Editing an antibody against the putative lipoprotein VirB7

Our target is VirB7, a putative type IV secretion system lipoprotein from Ignavibacteriota: MKRIILLLFALLLVTSCSKKEEKFEAFGAEAFAFDIGDGTAEVNATVRVKGFTQTEKDNIYKAAVAYEVDLVKPDSTIRKSVFKFIQKDEKNEPINDVALDTQFSLDSTYKAGTYTLIYRIADKNSDNTLETKVNFDLEW

We start from this antibody Fv: VH: QVQLVQSGAEVKKPGASVKVSCKASGYIFTLKHAHWVRQAPGQGLEWMGEISLRNGKTNYNEKFNTRVTMTRDTSTSTVYMELSSLRSEDTAVYYCVLRNLQTVNELLYYWGQGTTVTVSS VL: DIQLTQSPSFLSASVGDRVTITCSASTSKGLVEWYQQKPGKAPKLLIYTNKILQSGVPSRFSGSGSGTEFTLTISSLQPEDFATYYCHQKYRKHSTFGQGTKLEIK

The two are predicted to dock like this:
Amino acid sequence: MKRIILLLFALLLVTSCSKKEEKFEAFGAEAFAFDIGDGTAEVNATVRVKGFTQTEKDNIYKAAVAYEVDLVKPDSTIRKSVFKFIQKDEKNEPINDVALDTQFSLDSTYKAGTYTLIYRIADKNSDNTLETKVNFDLEW
Amino acid sequence: QVQLVQSGAEVKKPGASVKVSCKASGYIFTLKHAHWVRQAPGQGLEWMGEISLRNGKTNYNEKFNTRVTMTRDTSTSTVYMELSSLRSEDTAVYYCVLRNLQTVNELLYYWGQGTTVTVSS
Amino acid sequence: DIQLTQSPSFLSASVGDRVTITCSASTSKGLVEWYQQKPGKAPKLLIYTNKILQSGVPSRFSGSGSGTEFTLTISSLQPEDFATYYCHQKYRKHSTFGQGTKLEIK
Repeated sequence: MKRIILLLFALLLVTSCSKKEEKFEAFGAEAFAFDIGDGTAEVNATVRVKGFTQTEKDNIYKAAVAYEVDLVKPDSTIRKSVFKFIQKDEKNEPINDVALDTQFSLDSTYKAGTYTLIYRIADKNSDNTLETKVNFDLEW
Repeated sequence: QVQLVQSGAEVKKPGASVKVSCKASGYIFTLKHAHWVRQAPGQGLEWMGEISLRNGKTNYNEKFNTRVTMTRDTSTSTVYMELSSLRSEDTAVYYCVLRNLQTVNELLYYWGQGTTVTVSS
Repeated sequence: DIQLTQSPSFLSASVGDRVTITCSASTSKGLVEWYQQKPGKAPKLLIYTNKILQSGVPSRFSGSGSGTEFTLTISSLQPEDFATYYCHQKYRKHSTFGQGTKLEIK
């Protein structure tokens, strides 16, 4: 009897503690490389994030999400920081997500193959960080 | 600082050709593409095509593909756009544009002053 | 074929107003640039990579959007902002401009 009641209490506490809270997470990652005709390719990429802390004052909501992007080559070597930016958004309503748009170029020293972008993402209004990856193929 | 200086205004008759030049000065060896953009009086911007400064390969807007020729002369840092079989609708200001997307947070983008081409009988 | 559709084509506004111009793209794989053009002058780059201000561009200009829908916002119009605005997209080996939005004083 008492142990069953304690287990039911613990279960209720677990379900109460498991109520939905928006996690700091990435989604919708896409990346594309385009040969632009002179031994150069341009890379367009994006990652969306949600669950960042936003500040509110006088019905104005502000988010700040920093990201830095590293490039993993087909031979597994890494070129660090091909793109970095601090995305700052401001709205008169809660901000659902932000886009981490990314654009850079590759010259002809980059071989055809599969590349990986590593996004290192930090919420500037909390201690939360995350890392996510997206692949693209480079063809000449 | 990169500067683009274009050739002077031209008046042509229908059926003629025009060749517009664009000379670049300054930091040119890392610039990769030259573009040509035109603007008819009271109209919007229209991309005509591009040429690679490295190897001379071209990509033309299909609208102009049979009439436009873009060339470059690396020894003089000059690009050219030639438009043949001119029509009155080709009356416009023609701009050369250099575009270079860099590796970190920078797009280099330079416009020439424009060249007015008037096609009239 | 890339297509960019700007809206509105004409906009009448007063100094101090907040102005929004939209650009709709036929592909979701491109990023946009925004240009300002004054009469008799070459266009001036304002925004690239959807949202990044070109050096020397005032902070009252901002870009937003992703996928196929993009927005240029001027938060508080100044007298020097009355001009025509173009969105531009490079996709693969071709480029396209929107039809333009003429911003007039009233």

The site is mostly beta strand. The light chain covers target Phe32, Phe34, Phe83, Phe85 and the stretch from Asp101 to Gln103. The heavy chain meets target Glu42, Arg79, Ser105 and the loop around Asp38. Numbering is sequential along each chain, and residues without a heavy-chain or light-chain label belong to the target. All structures and outcomes here are computed, not measured. Each variant is built on the best design so far, which we call the working design, and compared with it.

We begin with heavy-chain Asn105Ser in CDR-H3, where the asparagine hydrogen-bonds to the backbone of target Lys84. Predicted affinity goes sharply down, and we set the edit aside. The serine makes no lasting contact, probably because it is too short to reach the target backbone.

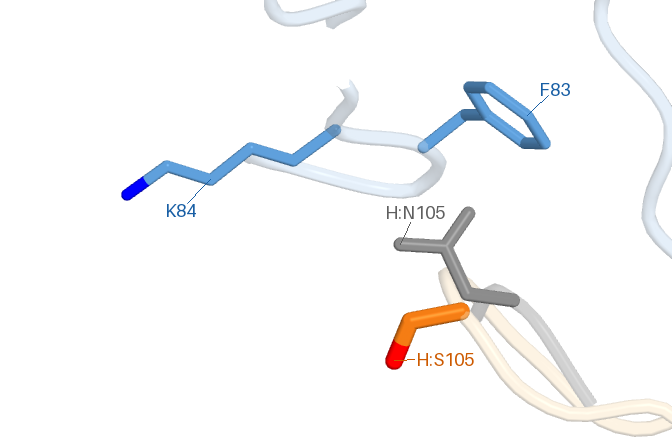
Heavy-chain Asn105Ser is shown by target Phe83 and Lys84, with the old side chain gray, the new one orange and target residues blue. In every panel, a dashed line is a polar contact in that particular model; the text counts only contacts that most of the models share.

Next we pair light-chain Thr49Ile and Lys93Ser. The threonine, in CDR-L2, lies along target Asp101 to Gln103 and hydrogen-bonds to Gln103, while the lysine, in CDR-L3, rests on Asp35 and Ile36. The prediction is that this variant will bind far less tightly, so we keep neither edit. No reliable pose emerges. Isoleucine lacks threonine's hydroxyl, which may matter, but we cannot separate the two edits.

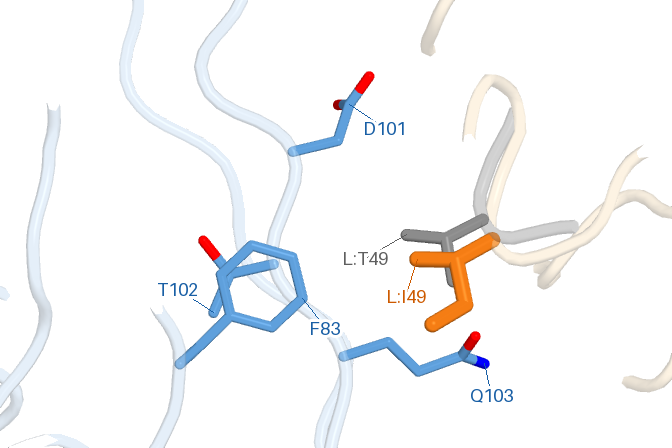
Light-chain Thr49Ile is laid onto the earlier pose beside target Phe83 and Asp101 to Gln103.

Heavy-chain Thr103Asp changes a CDR-H3 residue that leans on target Arg79. In the model it binds about as strongly as before, and the threonine stays. The aspartate only grazes Arg79, so the opposite charges apparently fail to pair usefully.

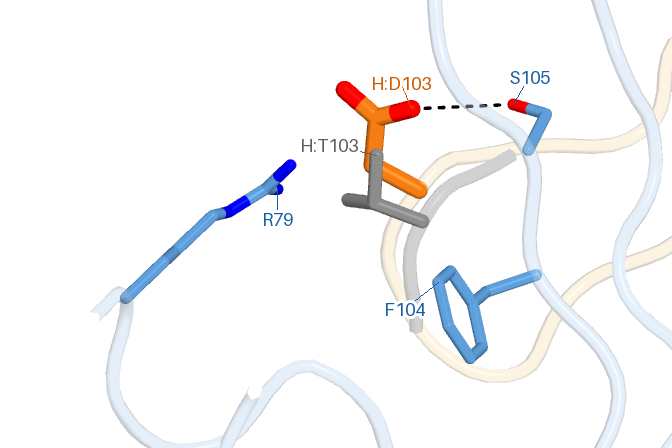
Heavy-chain Thr103Asp appears with target Arg79, Phe104 and Ser105.

Light-chain Lys29Tyr replaces a CDR-L1 lysine that lies across target Phe32 and Phe34 and bonds through its backbone to Asn44. The edit may render the binder less potent, by prediction, and we drop it. Tyrosine keeps the backbone bond and Phe32 but loses Phe34. A flexible lysine may span the two rings better than a rigid aromatic can.

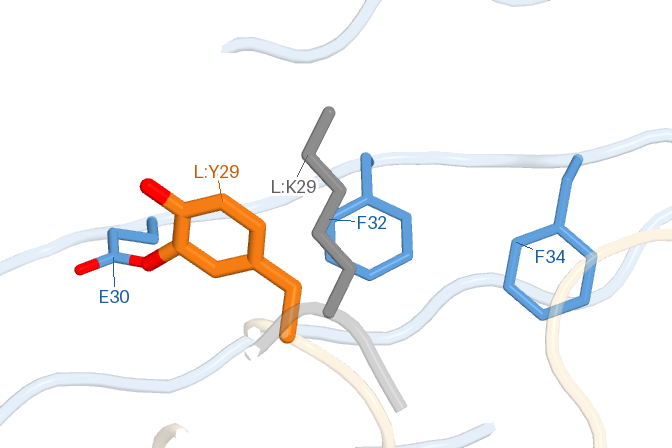
Light-chain Lys29Tyr is drawn with target Glu30, Phe32 and Phe34.

Light-chain Arg92Gly removes a CDR-L3 side chain that rests on target Phe34. Predicted affinity goes up, and this becomes the working design. Glycine merely brushes Phe34 and Ile36, while light-chain Ser66, in the framework, moves its hydrogen bond from Arg48 to Asp101. Some neighboring packing is lost too, so the contacts do not readily explain the gain.

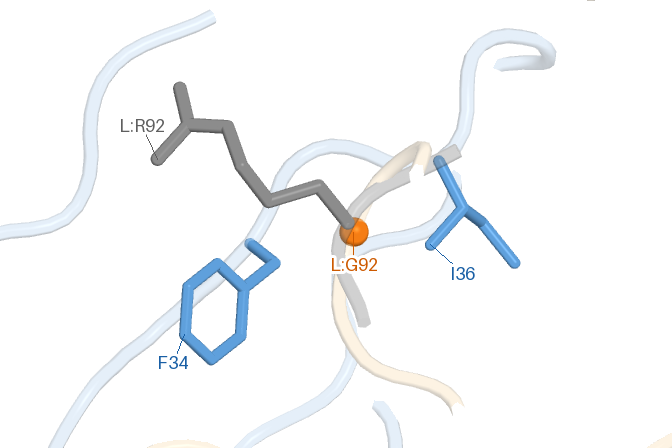
Light-chain Arg92Gly sits beside target Phe34 and Ile36.

Now take heavy-chain Ser52Gly with Thr103Ile. At this point the serine, in CDR-H2, just reaches target Asp38, and the threonine skims Arg79, Val82, Phe104 and Ser105. We expect this variant to bind about as tightly as the working design, which stands. Both new residues keep those faint contacts. Nearby hydrogen bonds to Gly37 and Asp38 rearrange, with no evident net benefit.

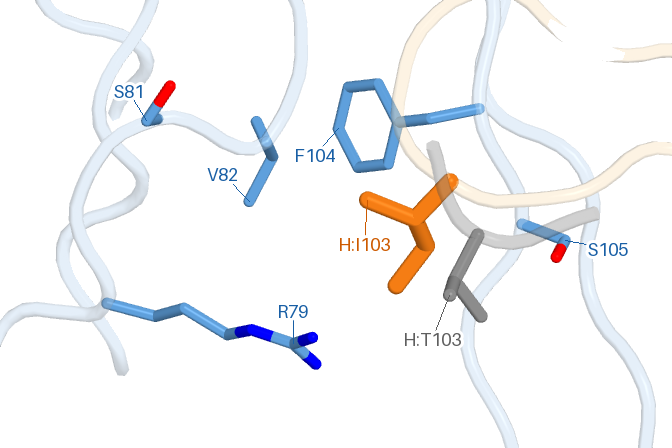
Heavy-chain Thr103Ile is shown among target Arg79, Val82, Phe104 and Ser105.

Heavy-chain Gln102Ser comes with light-chain Leu31Phe. The glutamine, in CDR-H3, hardly meets target Phe104 and Ser105, and the leucine, in CDR-L1, sits on Asn44 and Gln103. Following these edits, the modelled antibody binds more strongly, and both enter the working design.

The serine makes a backbone-to-backbone hydrogen bond with Ser105, and the phenylalanine extends the leucine's footprint to Asp101 and Thr102. Heavy-chain Thr103 gains hydrogen bonds to Arg79, while heavy-chain Asn105 switches from the backbone of Lys84 to that of Gln103. A smaller residue may let CDR-H3 settle against the strand, and a flat ring may cover the sheet better. Either or both could account for the gain.

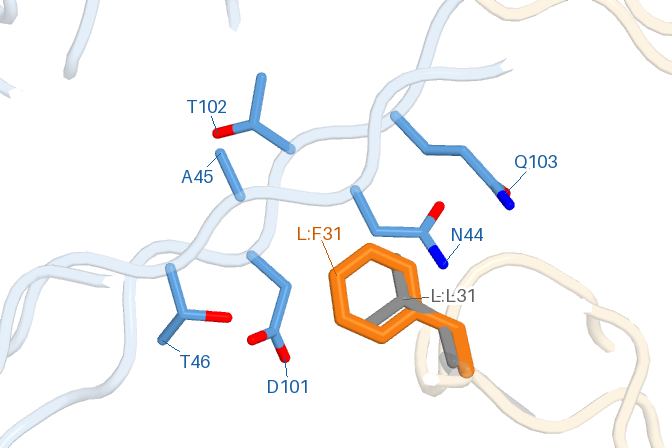
Light-chain Leu31Phe appears with target Asn44 to Thr46 and Asp101 to Gln103.

We turn to light-chain Ser28Ile, Lys51Ile and Lys93Arg. The serine grazes target Glu30, and light-chain Lys93 grazes Asp35 and Gly37. Light-chain Lys51, in CDR-L2, lies against Phe85 and Asp101 and hydrogen-bonds to Tyr67, Gln87 and the Asp101 backbone. These edits are predicted to make the binder less potent, so we leave them behind. Light-chain Ile28 and Arg93 gain packing on Glu30 and Ile36 respectively, but light-chain Ile51 retains only Phe85. The lost hydrogen bonds plausibly outweigh the added packing.

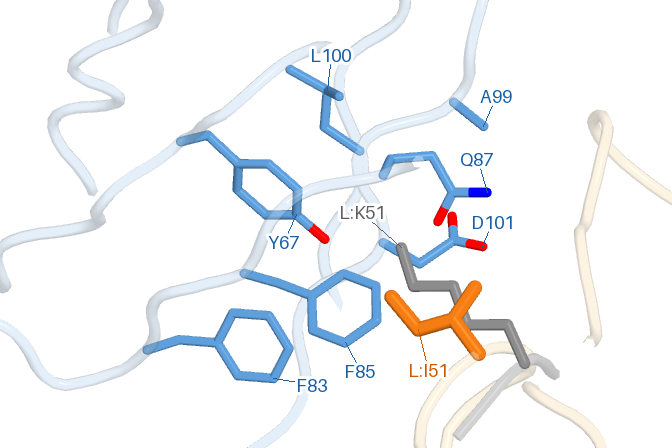
Light-chain Lys51Ile is drawn among target Tyr67, Phe85, Gln87 and Asp101.

Consider heavy-chain Lys32Arg and Ser102Asn with light-chain Thr49Pro. The lysine, in CDR-H1, lightly touches target Asp38 and Thr40, the serine bonds to Ser105, and the threonine bonds to Gln103. Computed affinity is far down, and the working design is unchanged. The arginine gains a salt bridge to Asp38, but the asparagine loses Ser105, the proline has no stable partner, and heavy-chain Leu101 loses its packing. The new bridge seems unable to repay those losses along the strand.

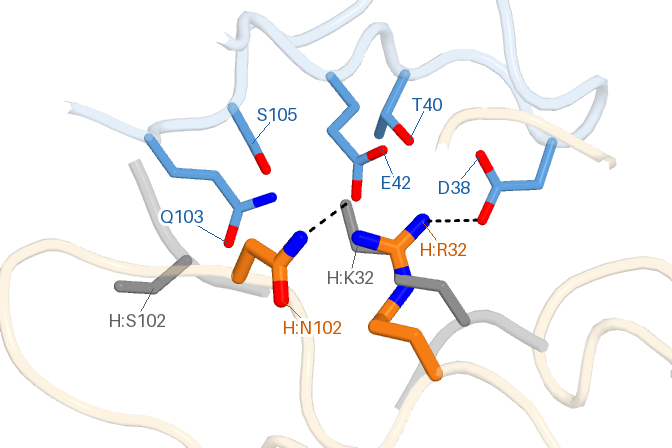
Heavy-chain Lys32Arg and Ser102Asn are shown with target Asp38, Thr40, Glu42, Gln103 and Ser105.

Heavy-chain Leu101Thr and Thr103Gln both fall in CDR-H3. The leucine nestles against target Glu42, Gln103 and Phe104, the threonine bonds to Arg79, and both backbones bond to Ser105. We predict that this variant will bind much less tightly, and discard it. Both new residues make only glancing contact, and heavy-chain Ser102 loses its bonds to Ser105. Leucine's nonpolar bulk may be what seats the loop, though the glutamine could share the blame.

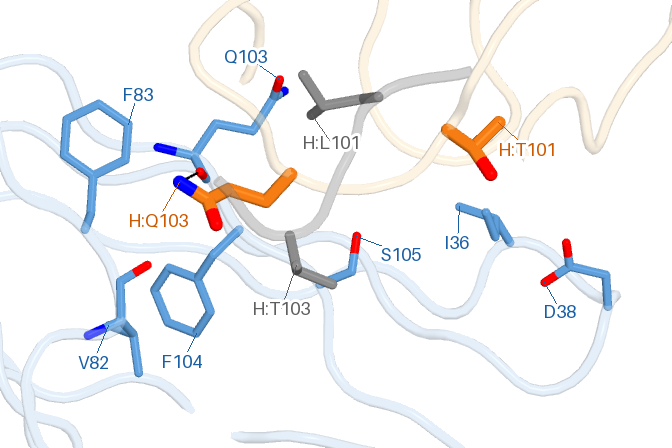
Heavy-chain Leu101Thr and Thr103Gln appear near target Val82 and Gln103 to Ser105, with the old binder laid onto the new pose.

Next come heavy-chain Val104Pro and light-chain Thr49Val. The CDR-H3 valine skims target Arg79 and Val82, and the threonine holds Gln103. The modelled variant binds far more weakly and is not kept. The pose shifts, placing the proline on Phe85 and the new valine on Phe32, and CDR-H3 loses backbone bonds to Ser105. Proline may distort the loop, and valine has threonine's shape without its hydroxyl, so either could unseat the antibody.

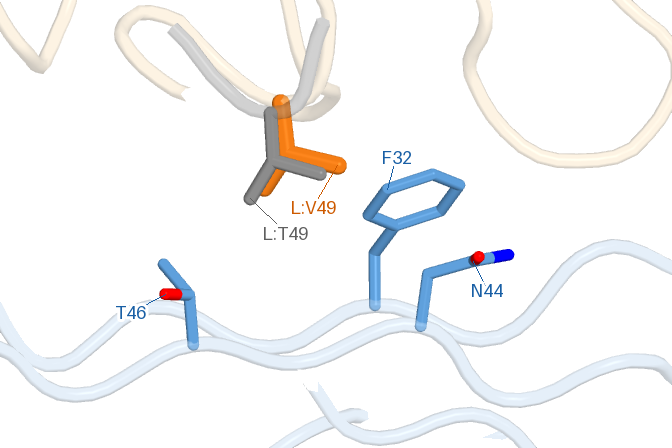
Light-chain Thr49Val is shown with target Phe32, Asn44 and Thr46, with the old binder laid onto the new pose.

Heavy-chain Leu101Phe is joined by light-chain Thr49Asp and Tyr91Trp. The leucine contacts target Glu42 and Gln103 to Ser105, the threonine bonds to Gln103, and the CDR-L3 tyrosine rests on Phe34. The edits are expected to render the binder far less potent, and we pass them over. There is no trustworthy pose to inspect. Crowding by larger rings, or repulsion between the aspartate and target Asp101, can only be guesses.

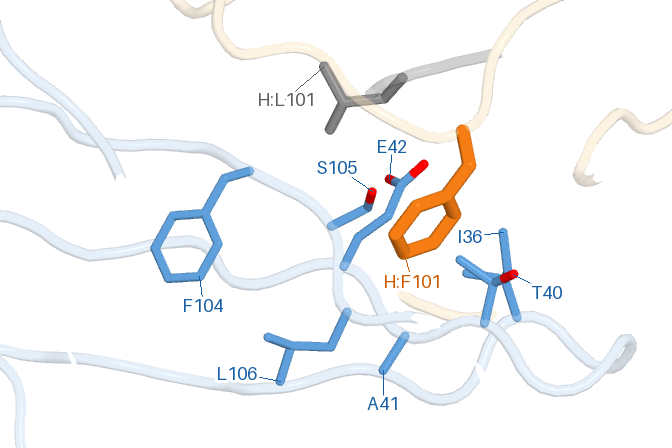
Heavy-chain Leu101Phe is laid onto the earlier pose among target Ile36, Glu42, Phe104 and Ser105.

Heavy-chain Val104Thr puts a hydroxyl where valine brushes target Arg79 and Val82. Predicted affinity is essentially flat, so the working design stays as it is. Threonine makes the same light contacts, suggesting that this position tolerates a polar residue of similar shape.

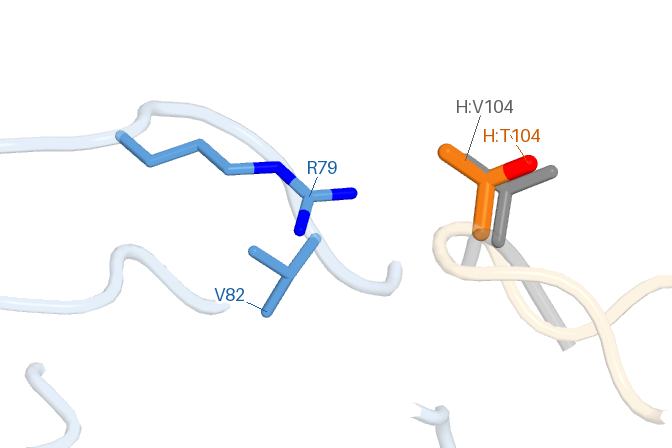
Heavy-chain Val104Thr sits beside target Arg79 and Val82.

Now we combine heavy-chain Arg54Tyr, Arg99Lys and Ser102Thr. The first arginine, in CDR-H2, lies against target Asp38, the second, in CDR-H3, forms a salt bridge with Glu42, and the serine bonds to Ser105. The computation says this variant will bind far less tightly, and we keep none of it. The tyrosine scarcely reaches Asp38, and the lysine and threonine hold nothing steadily. Lysine may lack the reach and forked tip needed at Glu42, and a branched threonine may hinder backbone pairing, but neither is tested alone.

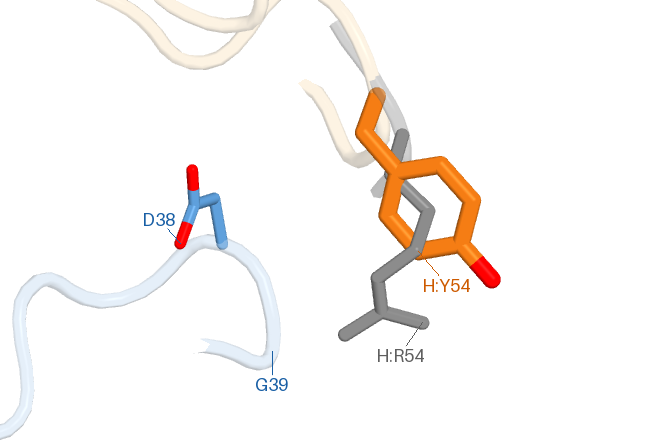
Heavy-chain Arg54Tyr is drawn with target Asp38 and Gly39.

Heavy-chain Ser52Tyr and Arg99Asn replace the serine that grazes target Asp38 and the arginine that bridges to Glu42. In the model this variant binds much more weakly, and we reject it. Its placement is too uncertain to give contacts. Neutral asparagine cannot make the salt bridge, and tyrosine might crowd the target loop, so both are suspects.

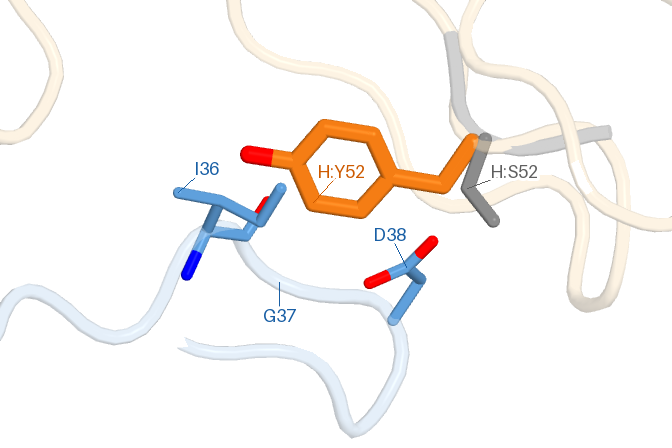
Heavy-chain Ser52Tyr is laid onto the earlier pose by target Ile36, Gly37 and Asp38.

Take heavy-chain Thr103Glu and Val104Thr with light-chain Tyr91Leu. The threonine hydrogen-bonds to target Arg79 and Ser105, the valine skims Arg79 and Val82, and the tyrosine rests on Phe34. These edits are predicted to render the binder more potent, and all three enter the working design.

The glutamate keeps the backbone bonds, forms a salt bridge with Arg79 and bonds to the backbone of Asp107, despite that residue's nearby negative charge. The new threonine touches lightly, and the leucine still covers Phe34. Glutamate's length may allow the pairing that aspartate missed, although aspartate was tried in an earlier design. Heavy-chain Val104Thr was neutral alone, which points toward the other two edits without separating them.

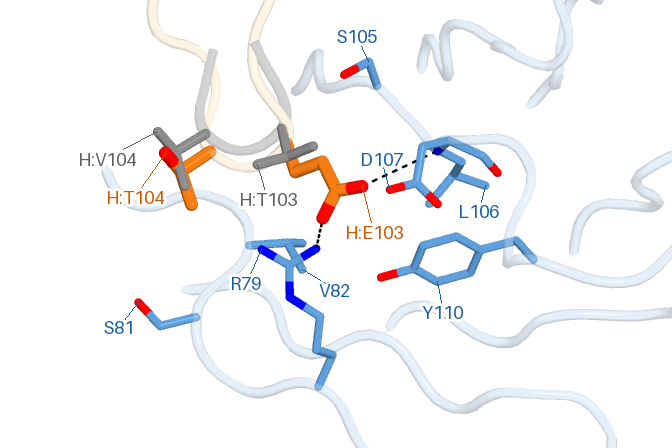
Heavy-chain Thr103Glu and Val104Thr appear with target Arg79, Val82, Ser105 and Asp107.

That variant is the best overall, with predicted binding far better than at the start. It carries heavy-chain Gln102Ser, Thr103Glu and Val104Thr, and light-chain Leu31Phe, Tyr91Leu and Arg92Gly.

Here is its sequence: VH: QVQLVQSGAEVKKPGASVKVSCKASGYIFTLKHAHWVRQAPGQGLEWMGEISLRNGKTNYNEKFNTRVTMTRDTSTSTVYMELSSLRSEDTAVYYCVLRNLSETNELLYYWGQGTTVTVSS VL: DIQLTQSPSFLSASVGDRVTITCSASTSKGFVEWYQQKPGKAPKLLIYTNKILQSGVPSRFSGSGSGTEFTLTISSLQPEDFATYYCHQKLGKHSTFGQGTKLEIK

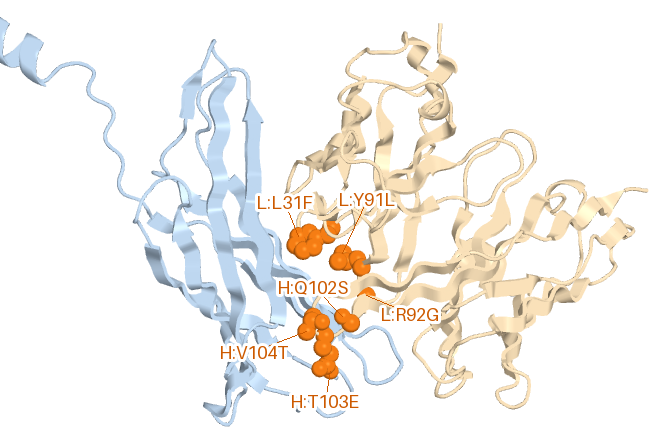
The whole final complex shows the target in pale blue and the binder in pale orange, with changed side chains as orange spheres.

So what does this target want? The predictions favor a binder that holds the strand from Asp101 to Ser105 with both chains. On the heavy chain, that means Leu101 for packing, a small Ser102 for backbone pairing and Asn105 to reach the target backbone, with Arg99 and Glu103 supplying salt bridges to target Glu42 and Arg79.

On the light chain, they favor a flexible Lys29, an aromatic Phe31, hydrogen-bonding Thr49 and Lys51, and glycine at 92. Nonpolar light-chain Ile52 and Leu91 cover the target's phenylalanines.

They disfavor trading these hydrogen bonds and salt bridges for packing, resizing heavy-chain Leu101, or enlarging heavy-chain Ser102. Every variant that replaces light-chain Thr49 also fares far worse. Most of these warnings come from combined edits, so they tell us where to be careful without proving what each residue contributes.